Tuning a nanobody against a CesT family chaperone

The target was a Tir chaperone protein (CesT) family protein from Comamonadaceae, and the sequence used may represent a single domain. The site lay mainly on two helical stretches, with neighboring strands and loops, and offered a mix of nonpolar, polar and charged side chains.

Target sequence: MERLEFERLCCDASAELGVADTGALGQGFGSTFRDVRFETSFDEAGDSFLLLAELGEIEESQRAAVYENMLIAQHMTWNRPSLRFGFDPERRKVMLCVEAHFGQQTGGAWLAKLMRAVAAQALEWRQTLLAGKVREGGLGHQA

Starting binder, a nanobody (VHH) of 113 residues: QVQLQESGGGLVQPGGSLRLSCAASGTLVGLNAMGWYRQAPGKERELVASILGVLFTKYAESVEGRFTISRDNVKNTLYLQMNSLKPEDTAMYYCRDFFSNSWGQGTQVTVSS

Computed backbone of the complex, before any changes:
Amino acid sequence: MERLEFERLCCDASAELGVADTGALGQGFGSTFRDVRFETSFDEAGDSFLLLAELGEIEESQRAAVYENMLIAQHMTWNRPSLRFGFDPERRKVMLCVEAHFGQQTGGAWLAKLMRAVAAQALEWRQTLLAGKVREGGLGHQA
Amino acid sequence: QVQLQESGGGLVQPGGSLRLSCAASGTLVGLNAMGWYRQAPGKERELVASILGVLFTKYAESVEGRFTISRDNVKNTLYLQMNSLKPEDTAMYYCRDFFSNSWGQGTQVTVSS
Repeated sequence: MERLEFERLCCDASAELGVADTGALGQGFGSTFRDVRFETSFDEAGDSFLLLAELGEIEESQRAAVYENMLIAQHMTWNRPSLRFGFDPERRKVMLCVEAHFGQQTGGAWLAKLMRAVAAQALEWRQTLLAGKVREGGLGHQA
Repeated sequence: QVQLQESGGGLVQPGGSLRLSCAASGTLVGLNAMGWYRQAPGKERELVASILGVLFTKYAESVEGRFTISRDNVKNTLYLQMNSLKPEDTAMYYCRDFFSNSWGQGTQVTVSS
């Protein structure tokens, strides 16, 4: 896909999502939807792009346990679409990286649907996985 | 502790359907990495289907298109809808929570004419 086509794809998705700066995502700048910061990484030579979503910070006392659970999750999702966790050393934030392949359904509506799903997952995990709360309180704990 | 209890197994004819349930406590099904495994007599336990969050499901090749993994976050329950059942699907079926490495006791599925 050519860069201008990718920029239009991101603009159309941003417009569908109601994001104020519809040009930011396609130009590699941060764009926020439902309190989730998104970025893209695009290379014209490939048949895919990366959608990066900021998950958030991990409480220090929970860091080791949360990292283990993230590694387990990544091991379970090595198939397509890929789930990849990353850490942004500048912002000190956990990132969710989704590799998205171009295909017959590629378009603004398709990307908007993907971004809605990723945002929902990020918001859910901020309250649970990143907070160390993958268990019900009081029922399955080892104090 | 995490506790997982499977139900919904039974005897069914080829081509029939069953819905397995895994009631969970001590873990949040909707936020977890969870899966269904099966073990036929004399065979190793194999992954049938897994789910992570809202985005990711995975199926064994032998069940893809016939089985559907899902969850109900209100009931804190994992499901396996099994359609177009075959004699080869006969096994003890187990629910697993990957984050705690916890297993249920299993539910028997038998597919025979």

Residues are numbered sequentially along each chain, not by an antibody scheme. Every structure, gain, loss and neutral effect described here was estimated by computation, not measured. Each round mutated the running best and was compared with it. At first this was the starting nanobody, which could not be placed reliably on the target.

Round 1 combined A33Q+F99E+S100Y, in CDR1 and CDR3, where the original residues had no assignable partners. The calculation disfavored the variant. Its placement also remained uncertain, so no contact could explain the result.

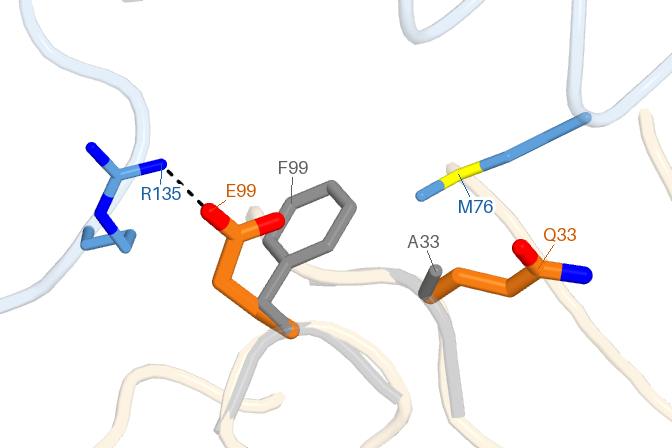
Binder mutations F99E+A33Q near target M76 and R135, with the old binder laid onto the new pose, old side chains in gray, new ones in orange and target residues in blue. Only one of the repeated predictions is pictured each time, with dashes for its possible hydrogen bonds; the description keeps to bonds found in a majority of the models.

Round 2 tried A33M+G53N+F99M, one mutation in each CDR, again at residues without known contacts. It was disfavored. Two flexible methionines and an amide in place of glycine left the binding mode unresolved.

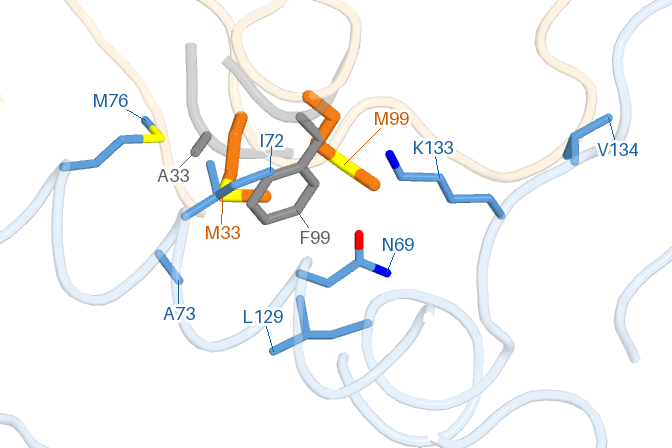
Binder mutations F99M+A33M near target N69, I72, M76 and L129.

In round 3, L31F+L52R+L55S replaced one CDR1 leucine and two in CDR2, none with a defined partner. The calculation disfavored this set too. Making CDR2 more polar while enlarging position 31 produced no dependable complex.

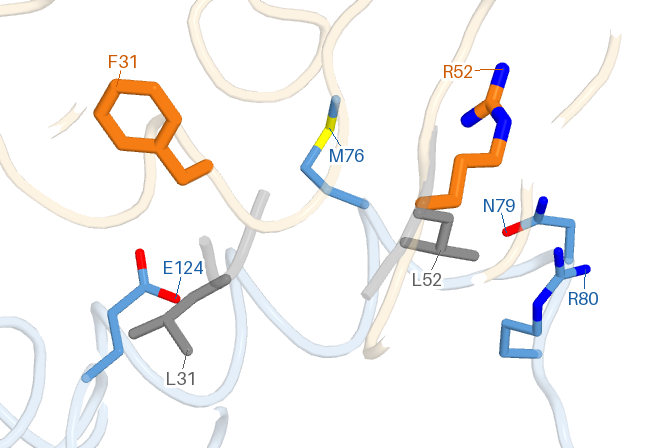
Binder mutations L52R+L31F near target M76, N79, R80 and E124, with the old binder laid onto the new pose.

Round 4 exchanged a CDR1 and a CDR2 leucine, their contacts likewise unknown, for aromatic residues in L28F+L52W. The pair was disfavored, and the added bulk did not settle the nanobody on the target.

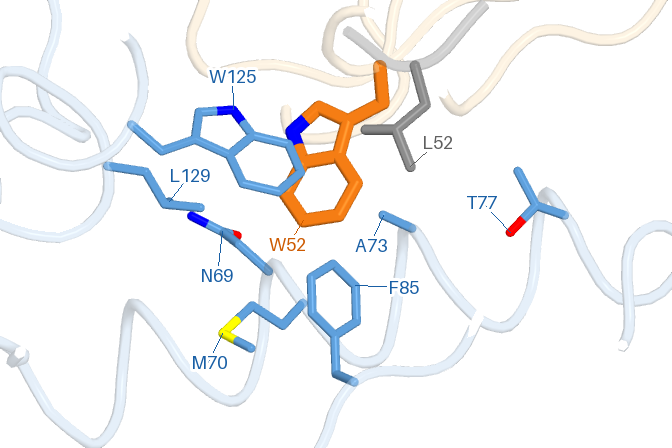
Binder mutation L52W near target A73, T77, F85 and W125.

Round 5 made N32H+G53S+F99I across the three CDRs, still with no established contacts to alter. It was disfavored by the calculation, and the model was too uncertain to suggest why.

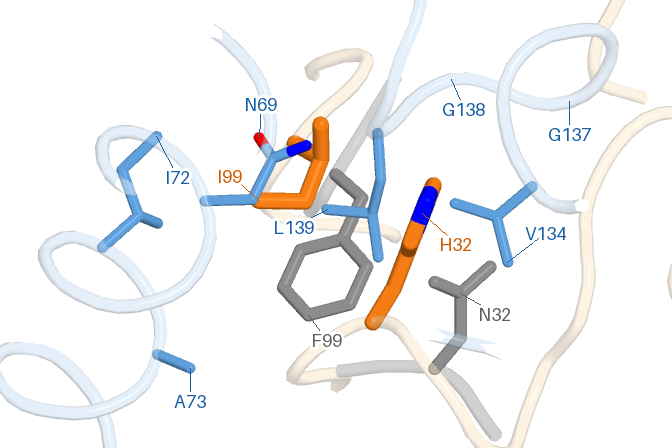
Binder mutations F99I+N32H near target N69, I72, A73 and V134.

Round 6 made the single mutation L28G, removing a CDR1 side chain with no assigned partner. The calculation strongly favored it, and it became the running best. The nanobody now had a defined position, with CDR2 against a largely nonpolar patch, although G28 itself only grazed target K133. So faint a contact hardly explains the gain. More likely the leucine had been in the way, or glycine allowed a better loop conformation.

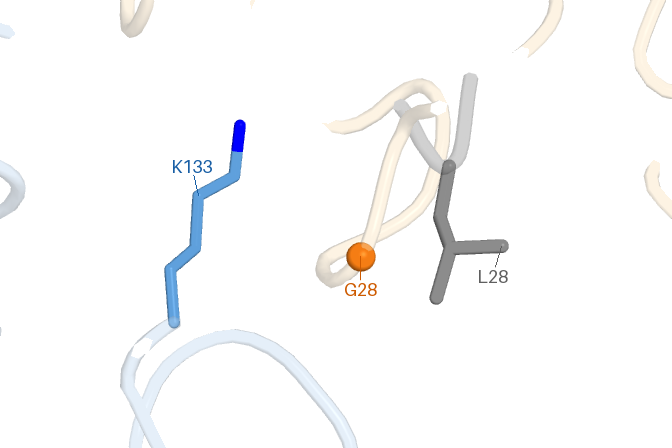
Binder mutation L28G near target K133, with the old binder laid onto the new pose.

Round 7 added V29I+G53V+F98D to the L28G design. V29 in CDR1 had rested on target T128, G53 in CDR2 had brushed target Q121 and W125, and F98 in CDR3 had lain against target M76. The set was strongly disfavored. Reliable placement was lost, perhaps because valine crowded the target helix or because aspartate put a charge beside methionine.

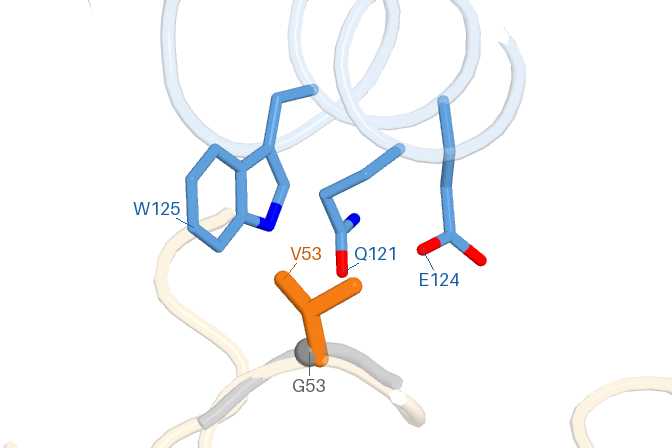
Binder mutation G53V near target Q121, E124 and W125, with the variant laid onto the earlier design's pose.

Round 8 changed CDR3 with F99Y+S100E. F99 had sat against target N69, I72 and L129, while S100 had no consistent partner. The calculation disfavored the pair. Yet Y99 kept those contacts, E100 formed a salt bridge with target K133, and binder N32 and V54 gained contacts with target E124, N32 also packing against T128. Binder F56 left target S82. The contacts do not readily explain the decline, though the cost of stripping water from new polar groups may have contributed.

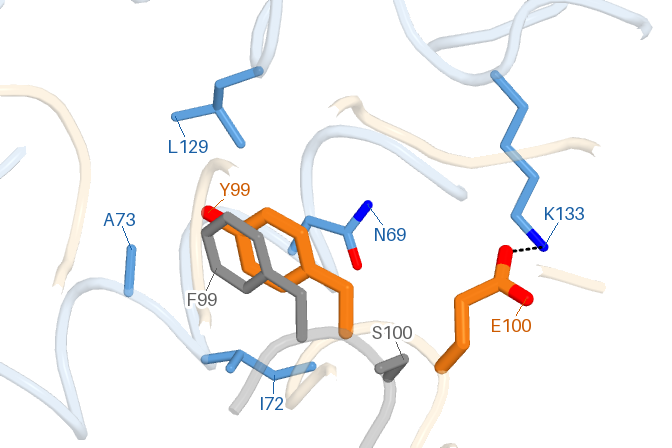
Binder mutations F99Y+S100E near target N69, I72, L129 and K133.

Round 9 tested V29G alone, deleting the CDR1 side chain that met target T128. The calculation was essentially indifferent, and the running best stayed. G29 only skimmed target T128 and L139, and binder F56 again left target S82. Neither the valine's packing nor the S82 contact therefore seemed to matter much.

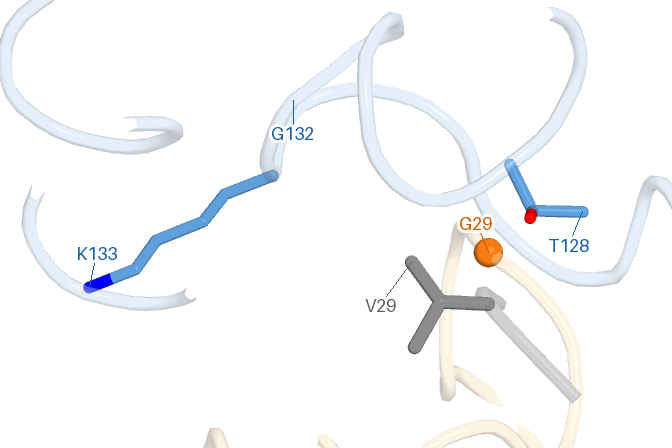
Binder mutation V29G near target T128, G132 and K133.

Round 10 tried V29I+L55S, altering the same valine and a CDR2 leucine that had nestled against target A117, V118 and Q121. It was strongly disfavored. I29 found no lasting partner, S55 scarcely reached target Q121, and F56 left target S82. A new backbone hydrogen bond from binder T57 to target R80 did not compensate. Since position 29 had tolerated glycine, the likelier cause was a small polar serine leaving nonpolar surface uncovered.

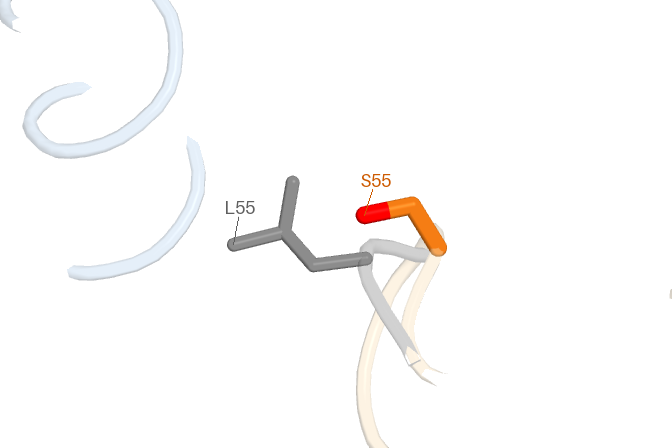
Binder mutation L55S, with the old binder laid onto the new pose and no target residue close enough to draw.

Round 11 rebuilt CDR2 with L52S+L55F+F56T. L52 had lain among target A73, M76, L83 and W125, L55 against target A117, V118 and Q121, and F56 against target S82 and L83. The calculation strongly disfavored the variant, which had no trustworthy placement. Two small polar residues probably hollowed out the hydrophobic center of the interface, and the effect of F55 could not be separated.

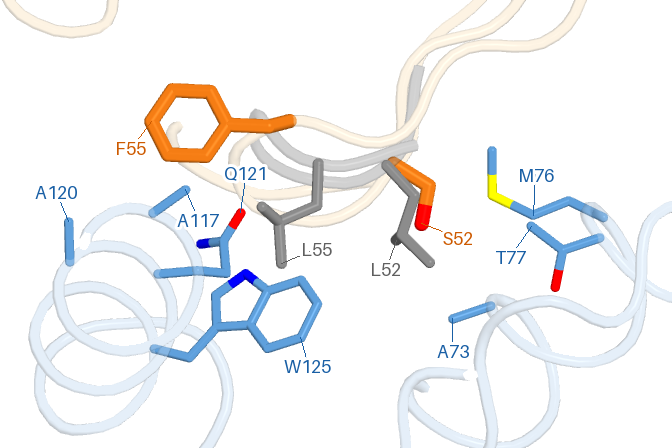
Binder mutations L52S+L55F near target A73, M76, A117 and W125, with the variant laid onto the earlier design's pose.

In round 12, L52M+G53F changed that central leucine and the glycine beside target Q121 and W125. This was strongly disfavored, and the binding mode became uncertain. A phenyl ring may not have fitted where glycine approached the helix, although methionine could also have filled the leucine's space poorly.

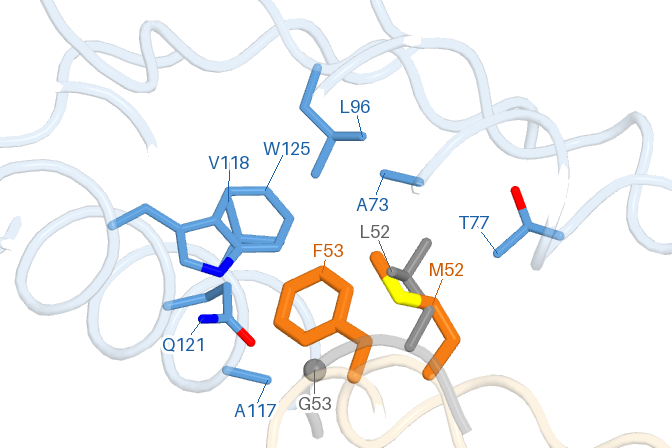
Binder mutations L52M+G53F near target A73, T77, Q121 and W125.

Round 13 introduced N32Y+F56L. N32 in CDR1 had hydrogen-bonded to target W125 and T128, and F56 had touched target S82 and L83. The calculation strongly disfavored the pair. No dependable complex remained, possibly reflecting too much bulk at 32, too little at 56, or both.

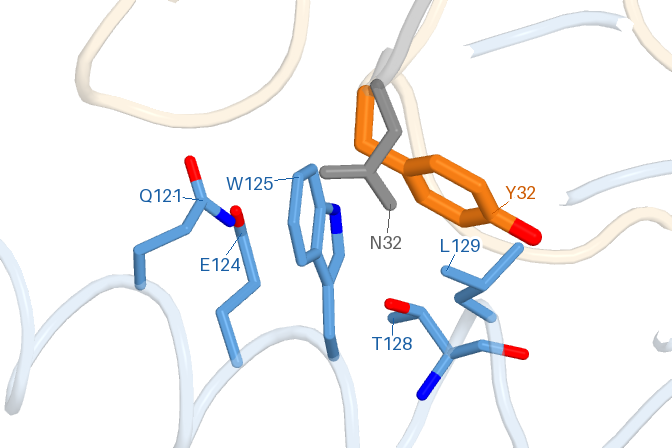
Binder mutation N32Y near target E124, W125, T128 and L129.

Round 14 made two nonpolar exchanges in CDR2, L55M+F56L, at the residues facing target A117, V118 and Q121 and target S82 and L83, respectively. It was disfavored. M55 held no steady contact, and L56 lay against target P81 instead. Hydrophobicity alone was apparently insufficient without a matching shape.

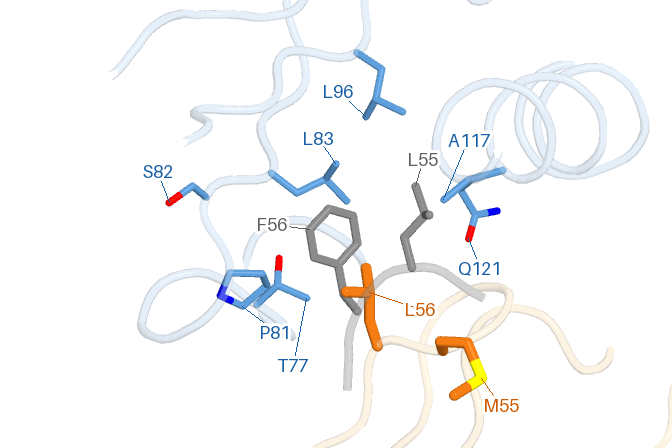
Binder mutations F56L+L55M near target P81, L83, A117 and Q121.

Round 15 joined G53V+F56L, at the glycine near target Q121 and W125 and the ring on target S82 and L83. It was strongly disfavored, and the nanobody could no longer be positioned with confidence. F56L had been compatible with a defined complex in round 14, which cast suspicion on crowding by V53 without proving it.

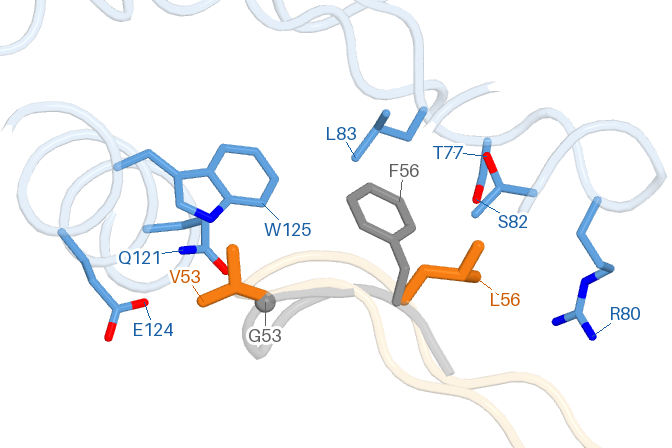
Binder mutations F56L+G53V near target S82, L83, Q121 and W125, with the variant laid onto the earlier design's pose.

Round 16 made V54I+L55I in CDR2. V54 had packed against target Q121 and made a backbone hydrogen bond to it, while L55 had covered target A117, V118 and Q121. The calculation favored the pair, which joined L28G in the running best. I54 kept both interactions and also reached target E124, and I55 retained target A117 and V118. Binder F56 traded target S82 for L96 and W125. The extra carbon at 54 and the shifted branch at 55 may together have seated the loop more snugly, bringing the ring into more hydrophobic surroundings.

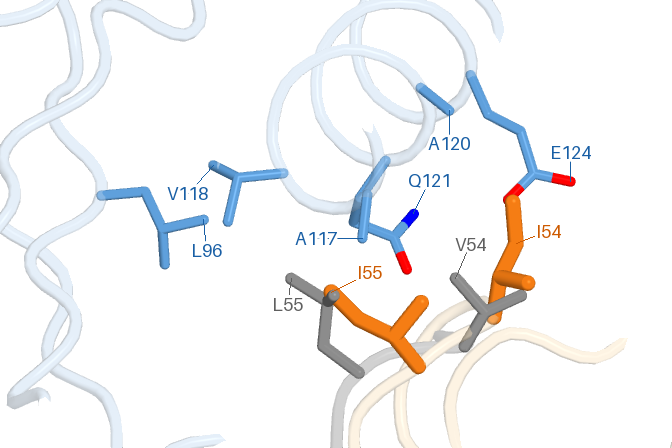
Binder mutations L55I+V54I near target A117, V118, Q121 and E124.

Round 17 applied V29L+N32V+F98Y to that design. In CDR1, V29 had touched target T128 and N32 had hydrogen-bonded to target W125 and T128, while F98 in CDR3 had rested on target M76. The set was favored by the calculation and carried forward. L29 extended across target T128, A131, G132 and K133. V32 gave up the hydrogen bonds and only brushed target W125, T128 and L129, and Y98 stayed on target M76. In CDR2, L52 gained target T77, I54 gained target A120, and I55 made a backbone hydrogen bond to target Q121. Broader packing plausibly outweighed the lost polar bonds, but no single mutation could be credited.

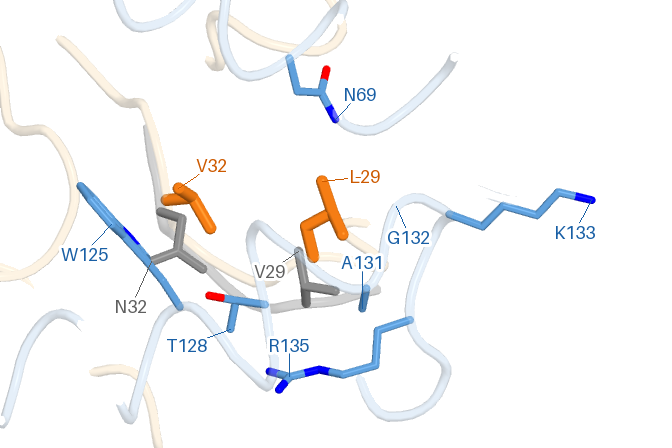
Binder mutations V29L+N32V near target W125, T128, A131, G132 and K133.

The best design overall thus carried L28G+V29L+N32V+V54I+L55I+F98Y. It was strongly favored over the start, and its interface was predicted with confidence.

Final sequence: QVQLQESGGGLVQPGGSLRLSCAASGTGLGLVAMGWYRQAPGKERELVASILGIIFTKYAESVEGRFTISRDNVKNTLYLQMNSLKPEDTAMYYCRDYFSNSWGQGTQVTVSS

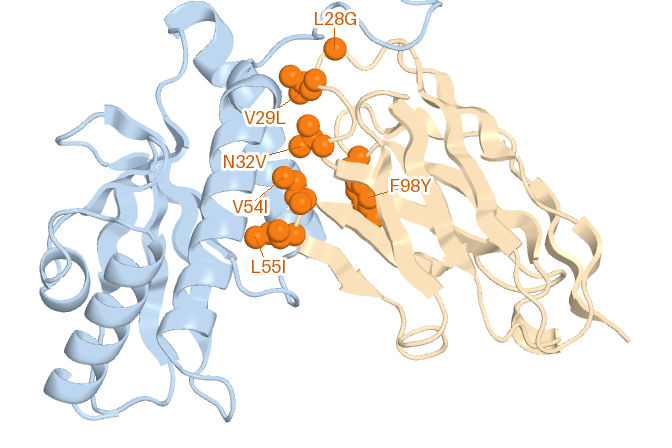
The whole final complex, with the target in pale blue, the binder in pale orange and side chains that differ from the start as orange spheres.

Against this target, the predictions favored an interface centered on a closely fitted, hydrophobic CDR2. Leucine at 52 lay among target A73, M76, T77, L83 and W125. Isoleucines at 54 and 55 followed the target helix from A117 to E124, each with a backbone hydrogen bond to Q121. Phenylalanine at 56 spanned target P81, L83, L96, V98 and W125.

Around that center, the predictions favored glycine at binder position 28, the only gain traced to one mutation, and a combination with leucine at 29 and valine at 32. In CDR3, aromatic Y98 met target M76, and F99 met target N69, I72, A73 and L129. Binder A33 also packed against target M76. Two untested binder residues added polar support, K58 by a hydrogen bond to the backbone of target M76 and framework R71 by a salt bridge to target E124.

The changes to avoid, by these predictions, were a side chain at binder position 53, small polar residues at 52, 55 or 56, and loss of the ring at 56, although each was seen only alongside other mutations. Nonpolar fit appeared a better guide than added polar bonds: one variant gained a salt bridge and was disfavored, while another surrendered the hydrogen bonds of N32 and was favored.